Interviewer: What surface of the target does the binder cover?

Designer: A mostly loop-built patch of serine acetyltransferase from Candidatus Fimimorpha faecalis, with hydrophobic side chains bordered by polar ones. All structures and binding outcomes here are computed predictions, not measurements.

Interviewer: The target sequence is MQHSVTIGKLDTHDAPVIEENVFIGARAVILGNITIGKNSKIGAGAVVLTDVPPNCTAVGVPAKIIKRED

The starting nanobody, numbered sequentially, is QVQLVESGGGLVQAGGSLRLSCAASGSLSSNNIMGWYRQAPGKQRELVAAISSSGNTYYADSVKGRFTLSRDNAKNTVYLQMNSLKPEDTAVYYCNVYDGVDYWGQGTQVTVSS

Computed backbone of the complex, before any changes:
């Protein structure tokens, strides 16, 4: 149950840009006109307020951005 | 190094309003988050509201529609307008800035009497 594309509640005034191969955990919230970079992961329940670079993980409320070592 | 100066707390009757301010000194990157947390006695610190440098906002469900967070990027200052205050809003309110690491204010007491 760790992988799924679950569209959480999008509570934004502008649509976010979600690039390819992004994983979005359950109940995540992505706010504003921001970009979620390719291959990135959004943790369950995270609230994302800022851009997420490619190959990164964002978790928490508000979400913190962590680069992956791949 | 960032230092935070909070102001605006106090005692208010239920239904009243307060406005909190927090000014950040020092340098912030162009991709930061400012906001407010609160902690009531015997409870864990909880997020109240956050705003990114580009203006994206988030509010805890318990304060939506009553609190408004705004920011003045020229002054690196964030404001929390608290309306329709309830006794359960009583807490120490802490300013927070996240810019790679967390910076915290010393806290300001908000007390709402019934």
């Amino acid at each position: 149950m760790q992988h799924s594309v679950t569209i959480g509640k999008l509570d934004t005034h502008d649509a976010p840009v979600i690039e390819e191969n992004v994983f979005i955990g359950a109940r995540a919230v992505i706010l504003g006109n921001i970009t979620i970079g390719k291959n990135s992961k959004i943790g369950a329940g995270a609230v994302v307020l800022t851009d997420v670079p490619p190959n990164c993980t964002a978790v928490g409320v508000p979400a913190k951005i962590i680069k992956r070592e791949d | 190094q960032v230092q935070l100066v909070e102001s605006g707390g106090g005692l208010v009757q239920a239904g009243g309003s307060l406005r909190l301010s927090c000014a950040a000194s020092g340098s912030l990157s162009s991709n930061n988050i400012m906001g407010w947390y609160r902690q009531a006695p015997g409870k864990q610190r909880e997020l109240v509201a956050a705003i990114s440098s580009s203006g994206n906002t988030y509010y805890a469900d318990s304060v939506k529609g009553r609190f408004t967070l705004s920011r003045d990027n020229a002054k690196n200052t964030v404001y929390l307008q608290m309306n329709s205050l309830k006794p359960e809003d009583t807490a120490v309110y802490y300013c927070n800035v996240y810019d790679g690491v967390d910076y915290w204010g010393q806290g300001t007491q908000v007390t709402v009497s019934s």

Do p.Ser52Phe and p.Thr57Leu bind the target more firmly in the model?

Designer: No, far less firmly. In CDR2, Ser52 rests against target Leu49, while Thr57 only grazes the target. The variant has no reliable pose, so I can't apportion the blame.

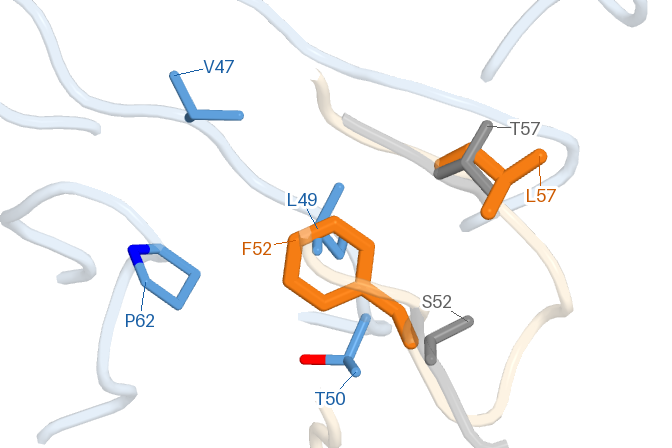
Mutations p.Ser52Phe and p.Thr57Leu overlaid on the earlier pose near target Leu49 and Thr50, with old side chains gray, new ones orange and target residues blue. These views use one predicted model apiece and draw its polar contacts as dashes; the description keeps to bonds found in a majority of the models.

Interviewer: I want improved binding. Does p.Ser52Leu alone qualify?

Designer: It doesn't; predicted binding drops sharply, again without a dependable pose. Both bulky replacements fare badly, suggesting little room beside target Leu49.

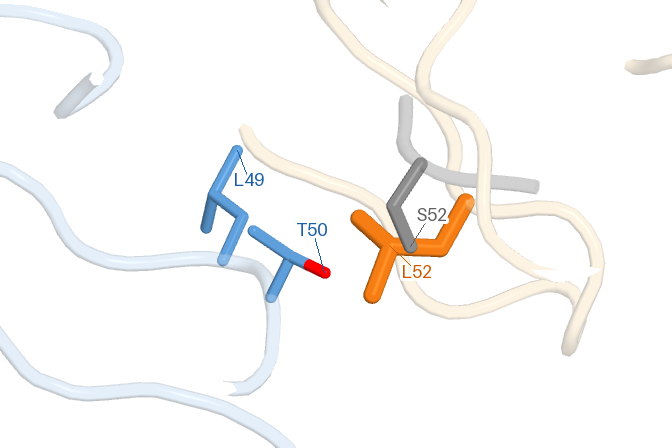
Mutation p.Ser52Leu near target Leu49 and Thr50.

Interviewer: Could p.Asn56Pro with p.Tyr98Phe cost some grip?

Designer: Yes, the predicted grip loosens. Asn56 hydrogen-bonds to the backbone of target Leu31 and Leu49, and CDR3's Tyr98 lies against target Lys64. Proline cannot donate hydrogen bonds and phenylalanine lacks the hydroxyl, but with no trustworthy pose, either could be responsible.

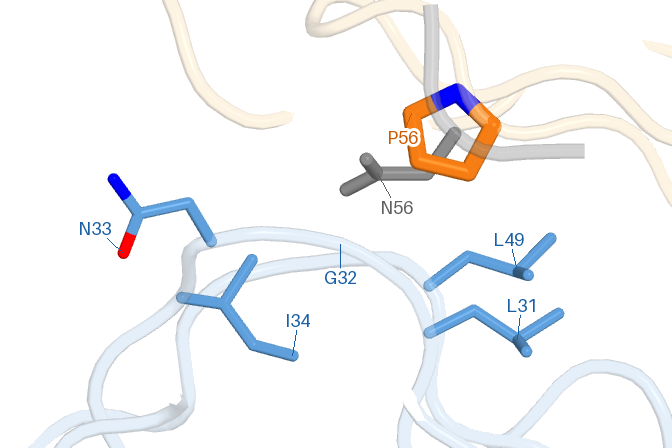
Mutation p.Asn56Pro near target Leu31, Gly32 and Leu49.

Interviewer: Do p.Ser54Lys and p.Asn56His make a stronger or weaker binder?

Designer: A stronger one, by prediction, and it becomes the incumbent, our best so far. Ser54 has no steady contact, whereas Lys54 forms a salt bridge with target Asp51 and hydrogen-bonds to target Asn33's backbone. His56 trades asparagine's bonds for one to target Gly32's backbone. The binder's Asn31 and Ser52 also gain backbone bonds to target Asp51 and Leu49, respectively. The charge pairing plausibly helps, though neither mutation is isolated.

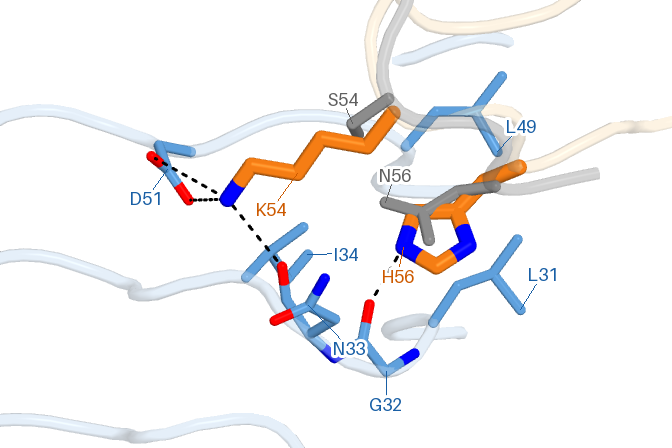
Mutations p.Ser54Lys and p.Asn56His near target Gly32, Asn33 and Asp51.

Interviewer: Does p.Ile33Asp give the target a stronger partner?

Designer: No, a far weaker predicted partner, with no convincing pose. CDR1's Ile33 sits against target Thr50 and Pro62, where a short, charged side chain probably loses nonpolar contact and is costly to bury.

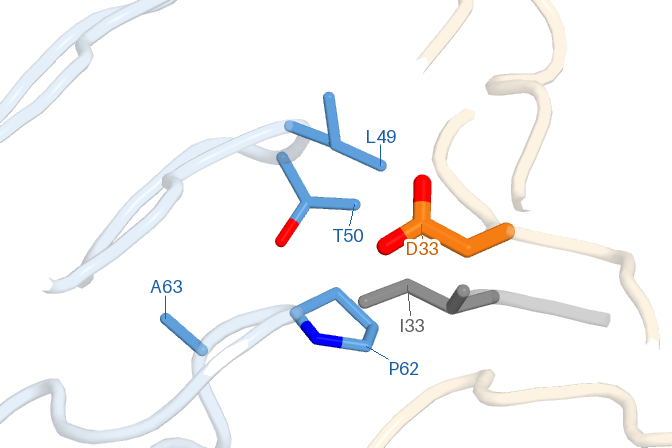
Mutation p.Ile33Asp near target Thr50 and Pro62.

Interviewer: Do p.Thr57Ile and p.Tyr58Val hold the target more firmly than the incumbent?

Designer: Yes, more firmly in the model, and both carry forward. Tyr58 covers target Val47, Leu49 and Val61; Val58 meets Val61 and Pro62. Ile57 makes no lasting contact. A compact side chain may suit this hydrophobic patch, but the contacts don't really explain the gain.

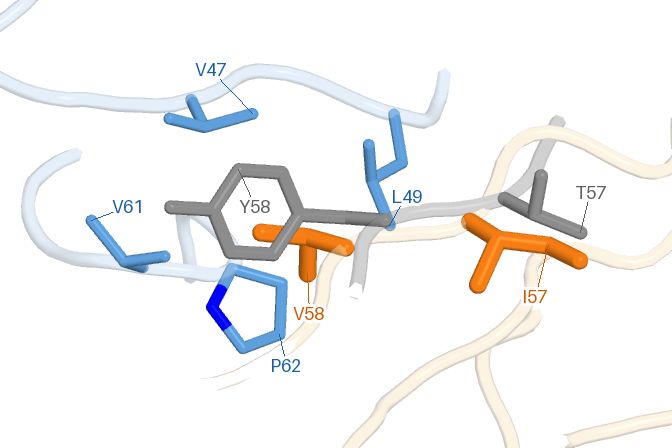
Mutations p.Thr57Ile and p.Tyr58Val near target Val61 and Pro62.

Interviewer: Does p.Asn32Gly with p.Ile33Val qualify as an improvement?

Designer: It doesn't; computed binding falls steeply. Of Ile33's target contacts, Leu49, Thr50 and Pro62, valine keeps only Leu49. Gly32 loses a faint touch on target Thr50, and Lys54's salt bridge disappears. Valine may be too short, or glycine may loosen CDR1.

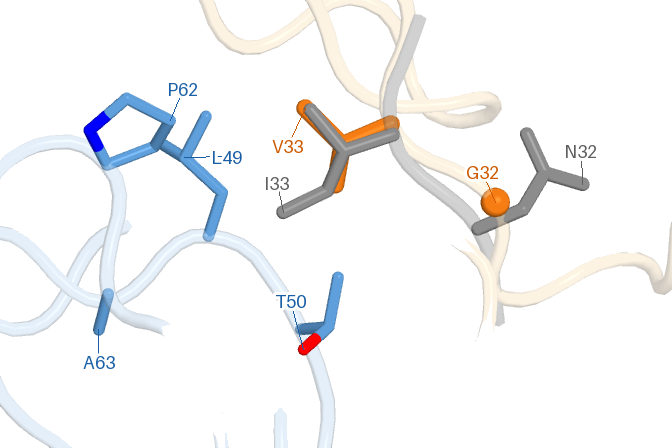
Mutations p.Asn32Gly and p.Ile33Val near target Leu49, Thr50 and Pro62.

Interviewer: Could the reversion p.His56Asn weaken the grip?

Designer: No, the predicted grip tightens, making this the incumbent. Asn56 keeps histidine's packing on target Leu31 and Leu49 and its bond to Gly32, then adds a bond to Leu49's backbone. The small amide seems better matched to these backbone groups, which also points to Lys54 as the source of the earlier gain.

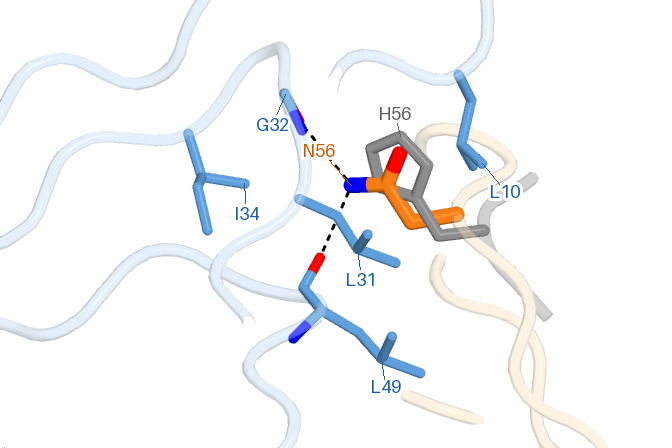
Mutation p.His56Asn near target Leu31, Gly32 and Leu49.

Interviewer: Is the variant with p.Asn96Arg and p.Tyr98Trp stronger or weaker?

Designer: Far weaker, the model says. Asn96 only brushes target Lys64, and arginine puts a like charge beside it. Trp98 packs against target Lys64 and Ile65 but lacks tyrosine's bond to the Ile65 backbone. Framework Tyr37 also loses its bond to Lys64. Repulsion and lost bonds may both contribute.

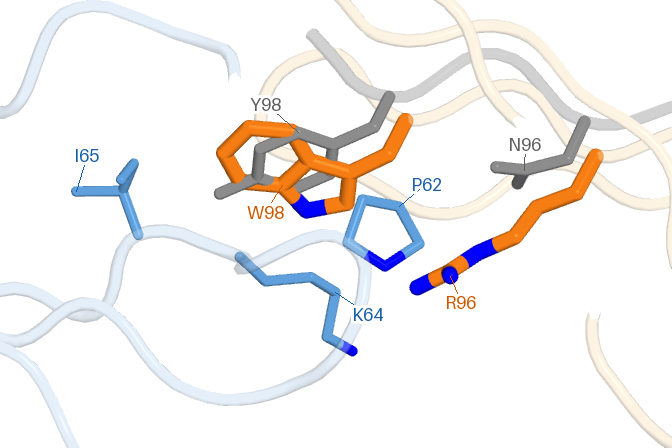
Mutations p.Asn96Arg and p.Tyr98Trp near target Lys64 and Ile65.

Interviewer: Do p.Asn31Lys and p.Ile33Phe give the target a stronger partner?

Designer: No, a weaker one in the prediction. The binder's Lys31 gains a salt bridge to target Asp51 but gives up asparagine's backbone bond, while Lys54 loses its own bridge. Phe33 keeps isoleucine's contacts and reaches target Lys64, yet Ser52's bond goes. The lysines may compete, or the ring may shift the fit.

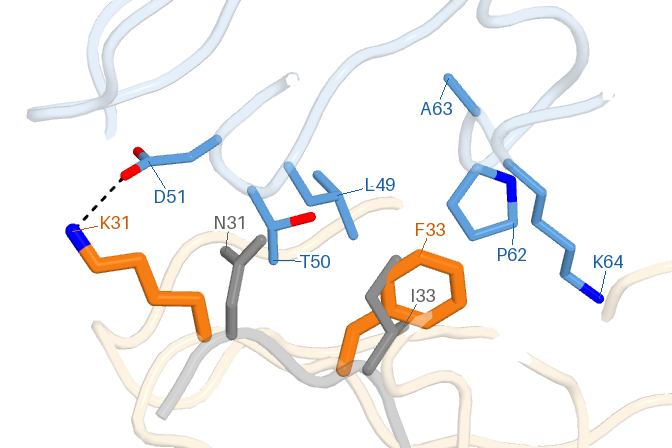
Mutations p.Asn31Lys and p.Ile33Phe near target Asp51, Pro62 and Lys64.

Interviewer: Is binding firmer with p.Asn96Asp and p.Tyr98Ile?

Designer: No, it is predicted to be less firm. Despite its opposite charge, Asp96 never settles against target Lys64. Ile98 still touches that lysine, but the bonds to target Ile65 and from Tyr37 vanish, which may explain the decline.

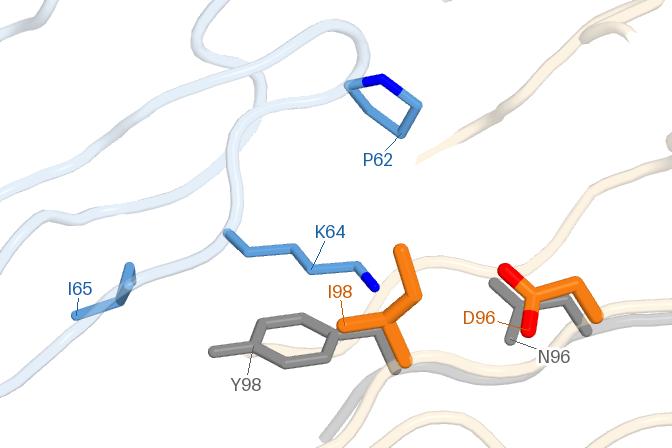
Mutations p.Asn96Asp and p.Tyr98Ile near target Lys64 and Ile65.

Interviewer: Does p.Tyr98Arg make the cut?

Designer: It doesn't; predicted binding goes far down. The pose changes, with Arg98 against target Leu49 instead of Lys64 and Ile65. I infer that a positive charge is unwelcome beside Lys64, on top of losing tyrosine's contacts.

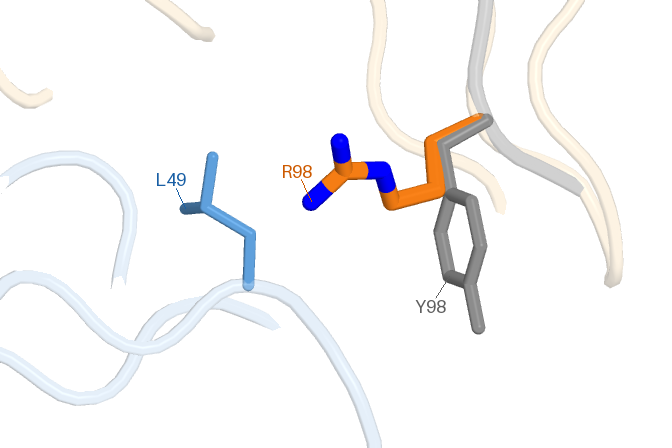
Mutation p.Tyr98Arg near target Leu49, with the old binder overlaid on the new pose.

Interviewer: Could p.Ala50Met with p.Val58Ile cost grip?

Designer: Yes, the modelled grip loosens. The binder's Met50 touches target Pro62 just as alanine does. Ile58 keeps target Leu49 and Val61 but exchanges Val47 for Pro62. Crowding is possible, though the contacts give no clear cause.

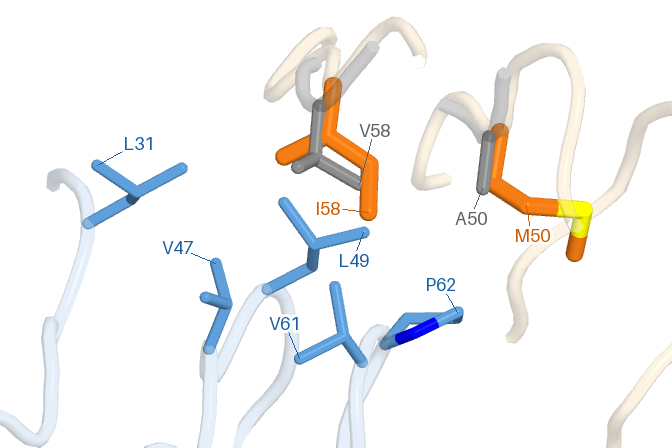
Mutations p.Ala50Met and p.Val58Ile near target Val47, Val61 and Pro62.

Interviewer: Do p.Ile33Glu and p.Tyr98Asn make a stronger or weaker binder?

Designer: A much weaker predicted binder. Glu33 gains a salt bridge to target Lys64 but leaves Leu49. Asn98 hardly reaches Lys64, and the Ile65 and Tyr37 bonds go. The new charge pair apparently cannot repay those losses.

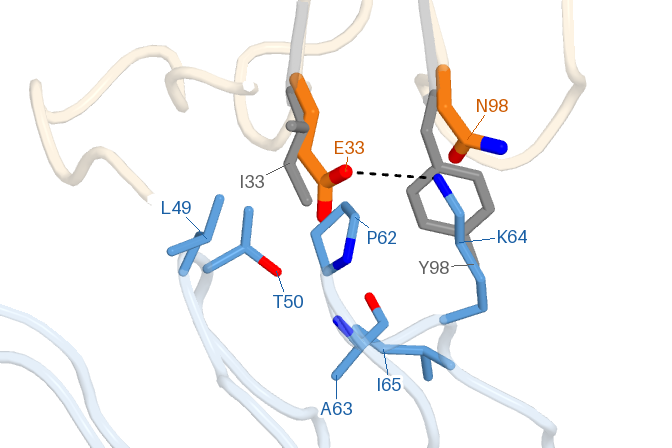
Mutations p.Ile33Glu and p.Tyr98Asn near target Leu49, Lys64 and Ile65.

Interviewer: Does the target get a stronger partner from p.Asn32Ser and p.Val58Ser?

Designer: No, a weaker one, as modelled. Ser32 grazes target Thr50 as asparagine does. Ser58 only skims target Val47, Leu49 and Val61, where valine packs, so it is probably too small and polar, although it isn't tested alone.

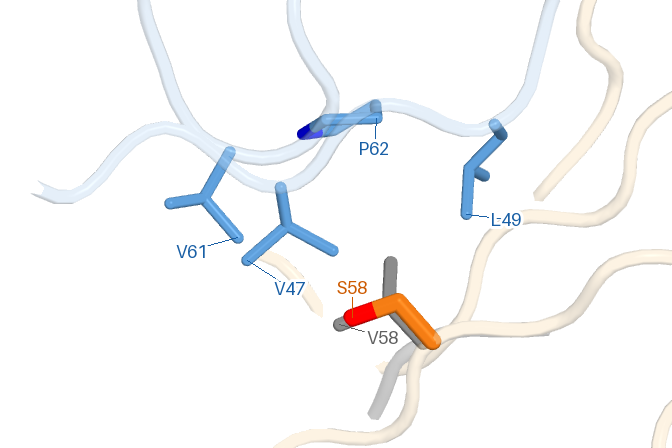
Mutation p.Val58Ser near target Val47, Leu49 and Val61.

Interviewer: Do p.Lys54Asp and p.Val58Leu hold the target more firmly?

Designer: No, less firmly by prediction. Leu58 keeps valine's contacts and adds target Pro62, but Asp54 loses lysine's links to target Asn33 and Asp51. An acid facing an acid is the likelier culprit, though leucine may contribute.

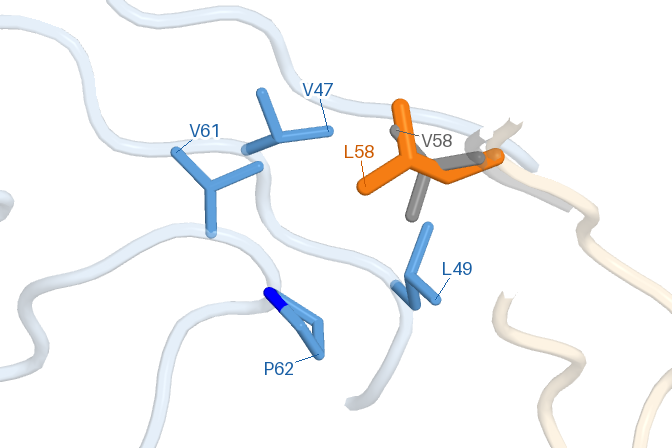
Mutation p.Val58Leu near target Val47, Leu49, Val61 and Pro62.

Interviewer: Which design is best overall?

Designer: The one carrying p.Ser54Lys, p.Thr57Ile and p.Tyr58Val, with Asn56 restored. It is predicted to bind far better than the start, with moderate confidence in the interface.

Its sequence is QVQLVESGGGLVQAGGSLRLSCAASGSLSSNNIMGWYRQAPGKQRELVAAISSKGNIVYADSVKGRFTLSRDNAKNTVYLQMNSLKPEDTAVYYCNVYDGVDYWGQGTQVTVSS

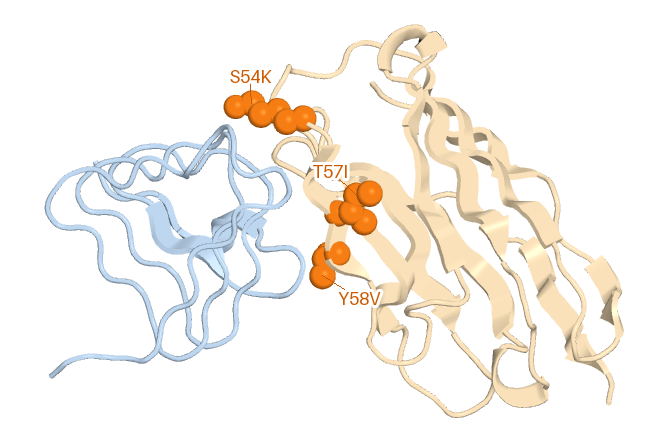
The final complex, target pale blue and binder pale orange, with side chains that differ from the start as orange spheres.

Interviewer: What does this target want from a binder?

Designer: The predictions favor nonpolar cover over target Val47, Leu49, Val61 and Pro62, supplied by the binder's Ile33, Leu47, Ala50 and compact Val58. They favor small polar Ser52 and Asn56 bonding to the target's backbone. At the edges, the binder's Lys54 and Asn31 engage target Asp51, while Tyr37, Tyr98 and Asp102 hold target Lys64.

They disfavor bulk at binder position 52, acids at 33 and arginine at 98. Paired mutations also argue, less decisively, against serine at 58, arginine at 96, an acid at 54, and salt bridges gained at the expense of existing packing and hydrogen bonds.